An aspartate in the middle of an acidic loop is the landmark of this site on an HMA domain-containing protein from Bacteroidota. The binder is an antibody Fv.

Target sequence: MISIFKTNIQTGVELNKIAQHLNNLLSGATWSVDLTDSDKILRIDSSVDKIGDAVSLLTRYGFNCENLQNFYAPPVW

Starting design: VH: QVQLVQSGAEVKKPGASVKVSCKAFGYTFTSANIHWVRQAPGQGLEWVGWIKPNRGGTNYAQKFQGRVTMTRDTSISTAYMELSRLRSDDTAVYYCARRDIMLSAFDIWGQGTMVTVSS VL: DIQMTQSPSSVSASVGDRVTIACRASESLYNDVNWYQQRPGKAPQLLIYAANKLQSGVPSRFSGSGSGTDFTLTINSLQPEDFATYYCQQGLYKELTFGGGTKLEIK

Computed backbone of the complex, before any changes:
Amino acid sequence: MISIFKTNIQTGVELNKIAQHLNNLLSGATWSVDLTDSDKILRIDSSVDKIGDAVSLLTRYGFNCENLQNFYAPPVW
Amino acid sequence: QVQLVQSGAEVKKPGASVKVSCKAFGYTFTSANIHWVRQAPGQGLEWVGWIKPNRGGTNYAQKFQGRVTMTRDTSISTAYMELSRLRSDDTAVYYCARRDIMLSAFDIWGQGTMVTVSS
Amino acid sequence: DIQMTQSPSSVSASVGDRVTIACRASESLYNDVNWYQQRPGKAPQLLIYAANKLQSGVPSRFSGSGSGTDFTLTINSLQPEDFATYYCQQGLYKELTFGGGTKLEIK
């Protein structure tokens, strides 16, 4: 499952405040951030639904987090 | 079939401008940012900037700020990059590429447009 | 600006060989590295996204690894079509940057 979020993370310094928490939350999954995009996109690739956890995590650290789109990952064969 | 098709090669004099087009096929044009990447002969890849097609927002590399303008026409699914005050070191192949939001990567590239700047 | 240092700049190898290409970032990219293949006269093509995820249609002899600042692309059992230039790319920071490229030539 790939989940796409709009955030207000502006810098690598801000991202660093939550990066380890993202790593812990997403153990066994991957995440990436696009700070070049005006929507400051957070992308999460996980076998289980992490939408609520991601929103809660970012909100706890003072960031906005809005789920925009969700995709099912291609089957692993 | 998803693809990006670019306009043909251009030869320009120093000080002129060039406008390269990039037409999208086979996907919803407004669903992904269009990036522009150039490659001078025998050199690596250099990011120029992006346009967000639905509202026309842009982000340019600092090196090109003030010389590049990216636009689009959503009615014909086409992005444009205009580079002004050309100089000989702007000679390069200019690519457009889609940054797929699912992959966060350039999954589809145009064929490239050679722009030659010579006196 | 984020510097992406790619090594080696060129490598000569034979069909059937295993090749490893390194990419080092000046700051942590976490997992935000993509790899592209460019054959002569052609546009780049996506191989790997998010450091280690294989793009659809890419042969399984390609793999990516690493996180943080150090990333690798590995090609197992080289094929004739693999002789090309390879680029890493950071997708995290405001100005996207590419590595300098690694040209893979037939021995």

Every structure and effect on binding here comes from a computer model's assessment of the interface, and none is measured. HC and LC mark the binder's heavy and light chains, each numbered sequentially; residues without a chain label belong to the target.

At the start, that aspartate, Asp37, hydrogen bonds with HC Asn33 and joins Asp39 in salt bridges to HC Lys52. HC Trp50 lies against the same loop, and HC Arg99 pairs with Asp34. HC Ile101 and HC Met102 cover a nonpolar patch around Phe71, while LC Tyr30 and LC Leu92 cover another around Leu15.

Problem: What happens with histidine in place of HC Asn59 (CDR-H2) and methionine in place of LC Asp32 (CDR-L1)?

Solution: The mutant scores below the start, which remains the running best. Histidine loses a hydrogen bond to the Thr36 backbone, and methionine trades one to the Val33 backbone for packing. Either loss could be responsible.

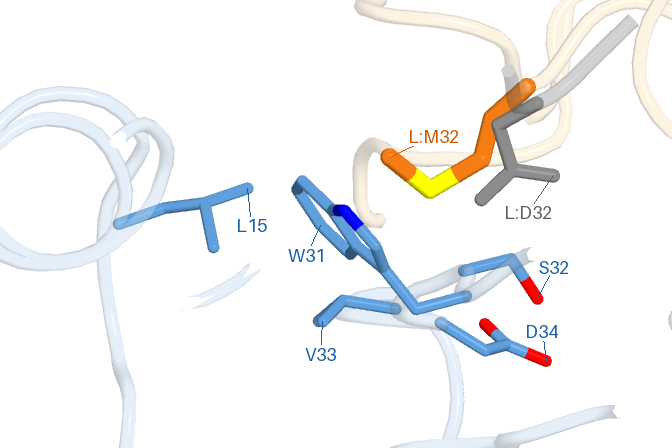
Methionine (orange) in place of LC Asp32 (gray), with target Ser32, Val33 and Asp34 in blue. These views use one predicted model apiece and draw its polar contacts as dashes; the text goes by what most predictions agree on, which may be fewer bonds.

Problem: What about leucine in place of LC Gly91 and proline in place of LC Lys94, both in CDR-L3?

Solution: This mutant ranks higher and becomes the running best. Leucine, like glycine, only grazes Val33 and Asp34. Proline rests against Leu35 and Thr36, which lysine hardly reaches, and LC Tyr93 also meets Leu35. The rigid ring may steady the binder's loop, though the pair shares the credit.

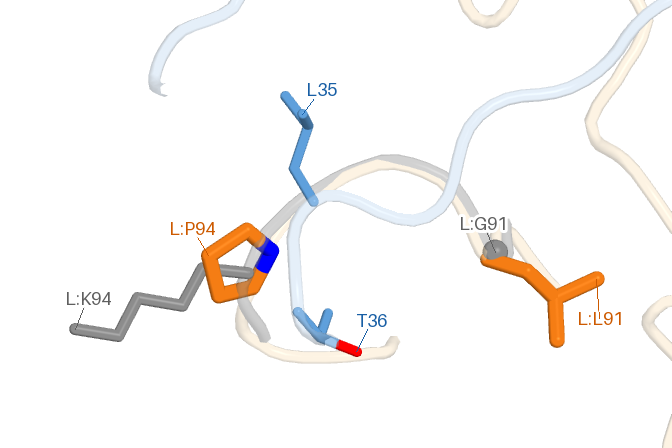
Proline in place of LC Lys94 and leucine in place of LC Gly91, with Leu35 and Thr36.

Problem: How do asparagine in place of HC Leu103 (CDR-H3) and glutamate in place of LC Pro94 fare?

Solution: They are predicted to impair binding. HC position 103 only brushes Arg43 either way. Glutamate gives up proline's packing and brings negative charge toward an acidic loop, both plausible costs.

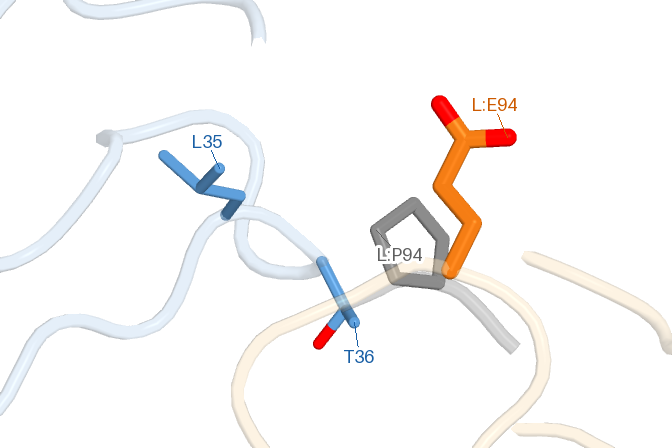
Glutamate in place of LC Pro94, with Leu35 and Thr36.

Problem: What does phenylalanine in place of LC Gln55 (CDR-L2) do?

Solution: It is predicted to be tolerated, ranking about level, and is not kept. Neither side chain has a lasting contact with the target.

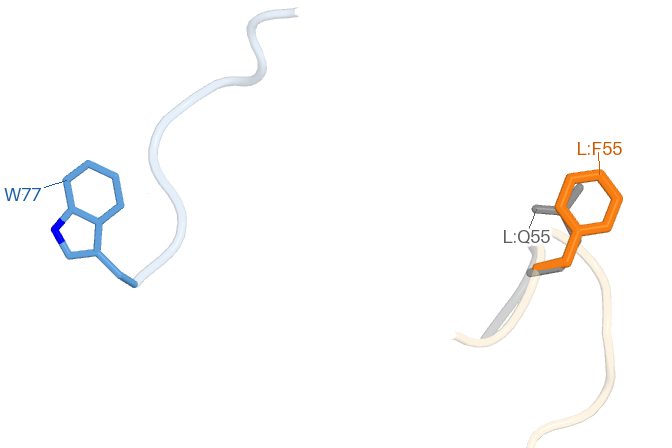
Phenylalanine in place of LC Gln55, with Trp77.

Problem: What follows from isoleucine in place of HC Asp107 (CDR-H3) and tyrosine in place of LC Leu92 (CDR-L3)?

Solution: The mutant scores far below the running best, and the model cannot place it reliably. LC Leu92 normally nestles among Leu15, Val33 and Leu35, where tyrosine may be too bulky. HC Asp107 has no steady target contact but could support its own loop.

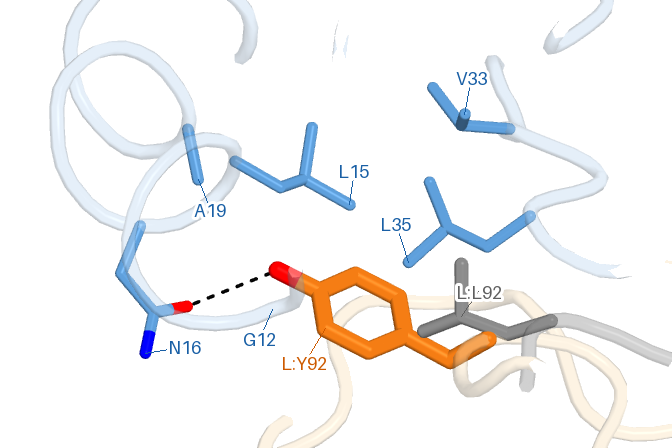
Tyrosine in place of LC Leu92, with Leu15, Val33 and Leu35.

Problem: And methionine in place of HC Asp107, with leucine in place of LC Pro94?

Solution: This pair ranks lower. Methionine reaches Trp77, but leucine holds only Thr36 and lets go of Leu35. HC Asn33 and HC Trp50 also lose hydrogen bonds to the acidic loop, so the losses seem to outweigh the new packing.

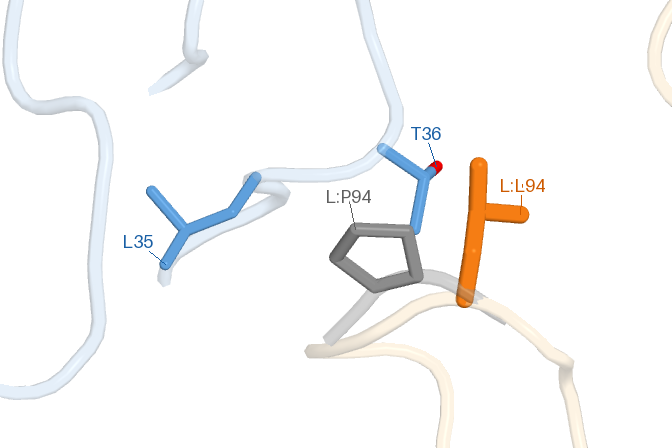
Leucine in place of LC Pro94, with Leu35 and Thr36.

Problem: What is the effect of histidine in place of HC Lys52 (CDR-H2)?

Solution: The substitution is predicted to be damaging. Histidine, shorter and mostly uncharged, loses the salt bridges to Asp37 and Asp39. HC Arg55 picks up Asp39, apparently without making up the difference.

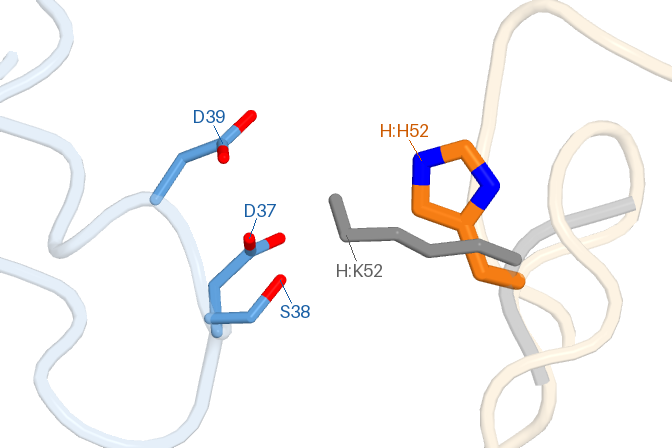
Histidine in place of HC Lys52, with Asp37, Ser38 and Asp39.

Problem: How does asparagine in place of LC Asp32 compare?

Solution: It scores about the same, and the running best stands. The amide preserves both the packing against Ser32 and the hydrogen bond to the Val33 backbone, suggesting that the negative charge is dispensable.

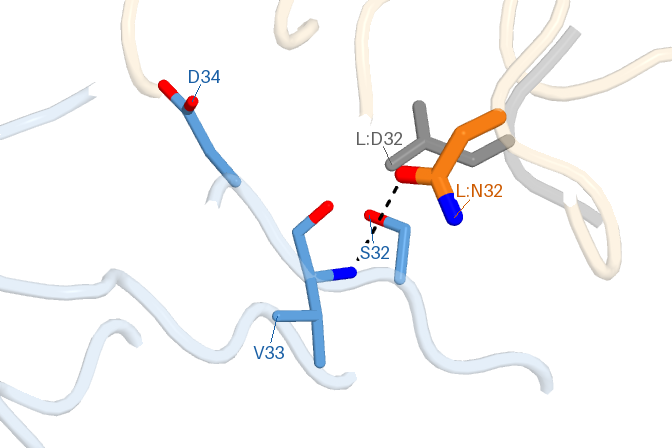
Asparagine in place of LC Asp32, with Ser32, Val33 and Asp34.

Problem: What comes of glycine in place of HC Arg98 (CDR-H3)?

Solution: The mutant is less likely to bind, by the model. Neither residue steadily touches the target, yet HC Asn33 loses its bond to Asp37 and HC Trp50 its hold on Thr36. The arginine may brace the binding surface from behind.

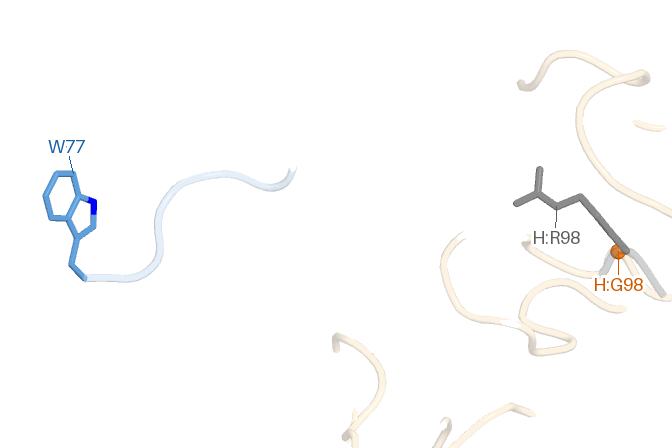
Glycine in place of HC Arg98, with Trp77.

Problem: What about asparagine in place of HC Lys52 and phenylalanine in place of HC Met102 (CDR-H3)?

Solution: The pair ranks far lower, with no trustworthy arrangement of the complex. Asparagine cannot form lysine's salt bridges, and a stiff ring may fit poorly where methionine lies against Ile2, Phe71 and Ala73. Their effects cannot be separated.

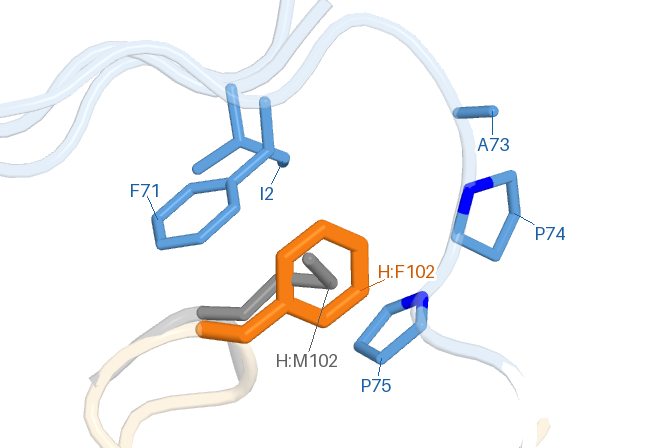
Phenylalanine in place of HC Met102, with Ile2, Phe71 and Ala73.

Problem: How does tryptophan in place of LC Tyr30 (CDR-L1) fare?

Solution: It scores below the running best. The larger ring keeps Ala19 and Trp31, reaches Asn23 and hydrogen bonds to Asn16, but leaves Leu15. Covering that leucine may matter more than the added contacts.

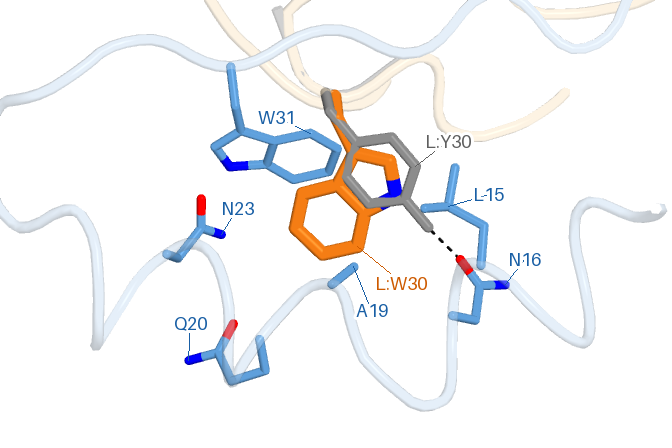
Tryptophan in place of LC Tyr30, with Leu15, Asn16, Ala19, Asn23 and Trp31.

Problem: What happens with threonine in place of HC Asn59 and tryptophan in place of LC Tyr93 (CDR-L3)?

Solution: They are predicted to impair binding severely, and the binder's placement becomes uncertain. Threonine may fall short of the Thr36 backbone that asparagine bonds to, or tryptophan may crowd tyrosine's seat on Gly12 and Leu35.

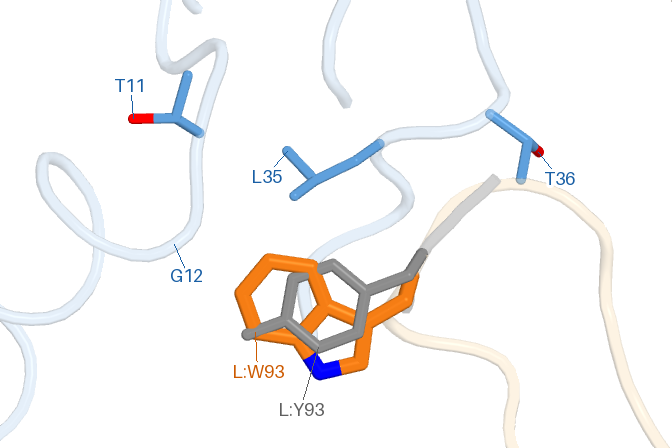
Tryptophan in place of LC Tyr93, with Gly12 and Leu35.

Problem: What do aspartate in place of HC Met102 and proline in place of LC Leu92 do?

Solution: The mutant is far less likely to bind, by the model, which finds no dependable complex. Aspartate would put a charge against nonpolar Ile2 and Phe71. Proline lacks an amide hydrogen and could disturb leucine's backbone pairing with Leu35.

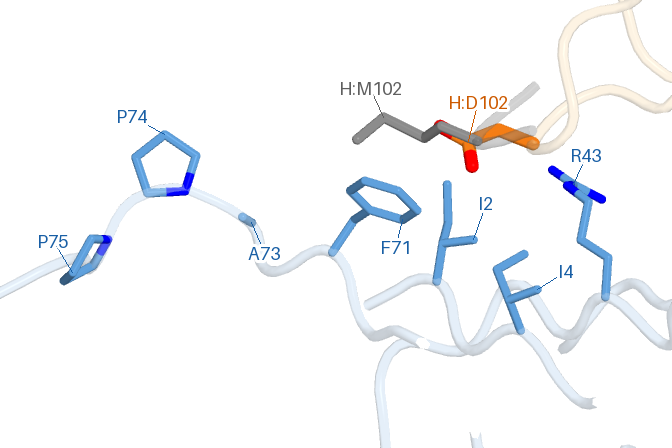
Aspartate in place of HC Met102, with Ile2, Arg43 and Phe71.

Problem: How does arginine in place of LC Pro94 compare?

Solution: It ranks lower. Arginine merely skims Thr36, whereas proline sits against both Leu35 and Thr36. Fit therefore seems to count for more here than positive charge near the acidic loop.

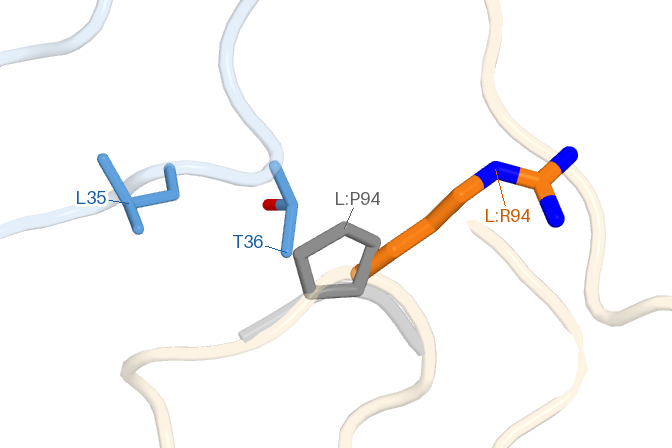
Arginine in place of LC Pro94, with Leu35 and Thr36.

Problem: What follows from arginine in place of HC Met102 and glycine in place of HC Ser104 (CDR-H3)?

Solution: The pair is predicted to be advantageous and is carried into the running best. Arginine keeps the packing on Ile2 and Phe71, probably through its long hydrocarbon stem, along with the backbone hydrogen bond to Arg43. Glycine, like serine, scarcely meets Arg43 but may let the loop adjust, since the HC Ile101 backbone now bonds to that residue. Either substitution could supply the gain.

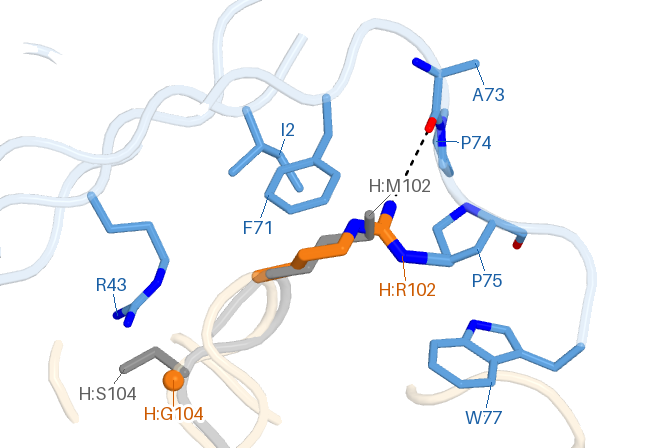
Arginine in place of HC Met102 and glycine in place of HC Ser104, with Ile2, Arg43 and Phe71.

Problem: What about methionine in place of HC Arg102 and lysine in place of LC Pro94?

Solution: Restoring these starting residues scores below the running best. Methionine makes the same contacts as arginine, while lysine exchanges packing on Leu35 for a backbone hydrogen bond to Thr36. Earlier mutants point toward the loss of proline, though this pair does not isolate it.

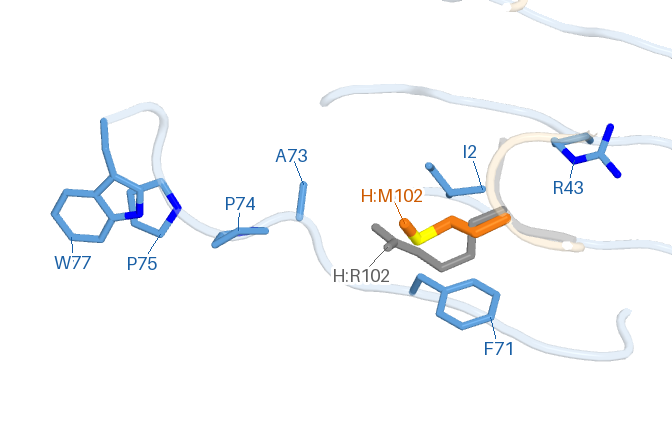
Methionine in place of HC Arg102, with Ile2, Arg43 and Phe71.

Problem: What is the effect of glycine in place of LC Asp32?

Solution: It is predicted to improve binding and is kept. The local contacts do not explain this, as glycine loses the Val33 hydrogen bond and most contact with Ser32. The benefit may be indirect: HC Arg99 gains a salt bridge to Asp37 and no longer sits close to the like-charged Arg43.

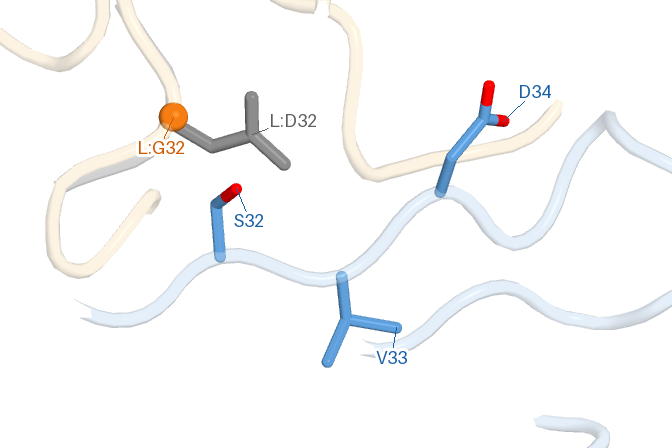
Glycine in place of LC Asp32, with Ser32, Val33 and Asp34.

This mutant is the best overall, ranking far above the start with a confidently predicted interface. Its new residues are HC Arg102, HC Gly104, LC Gly32, LC Leu91 and LC Pro94.

Final design: VH: QVQLVQSGAEVKKPGASVKVSCKAFGYTFTSANIHWVRQAPGQGLEWVGWIKPNRGGTNYAQKFQGRVTMTRDTSISTAYMELSRLRSDDTAVYYCARRDIRLGAFDIWGQGTMVTVSS VL: DIQMTQSPSSVSASVGDRVTIACRASESLYNGVNWYQQRPGKAPQLLIYAANKLQSGVPSRFSGSGSGTDFTLTINSLQPEDFATYYCQQLLYPELTFGGGTKLEIK

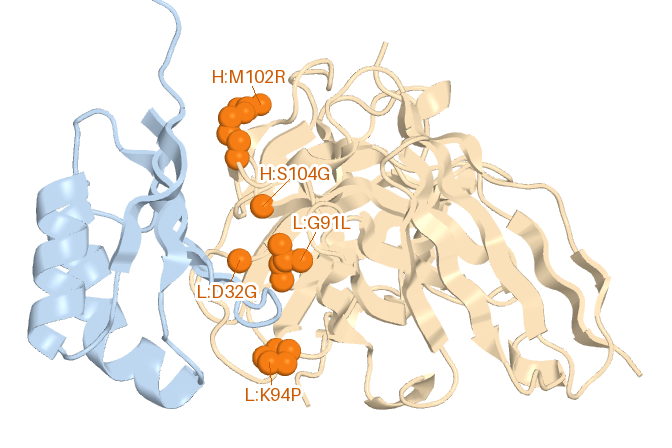
The final complex, with the target pale blue, the binder pale orange and the substituted side chains as orange spheres.

The predictions favor a binder that meets Asp34, Asp37 and Asp39 with long positive side chains, HC Lys52 and HC Arg99, supported by hydrogen bonds to the loop from HC Asn33, HC Trp50 and HC Asn59. Around Leu15 and Leu35, they favor the close fit of LC Tyr30, LC Leu92 and LC Pro94. The Phe71 patch suits nonpolar HC Ile101 and a long, flexible side chain at HC position 102, while glycine is the preferred residue among those tried at LC position 32.

They disfavor removing the charge of HC Lys52, enlarging LC Tyr30, replacing LC Pro94 or stripping the side chain from HC Arg98. With less certainty, because these substitutions come only in pairs, they also warn against replacing HC Asn59, LC Leu92 or LC Tyr93, and against phenylalanine or aspartate at HC position 102.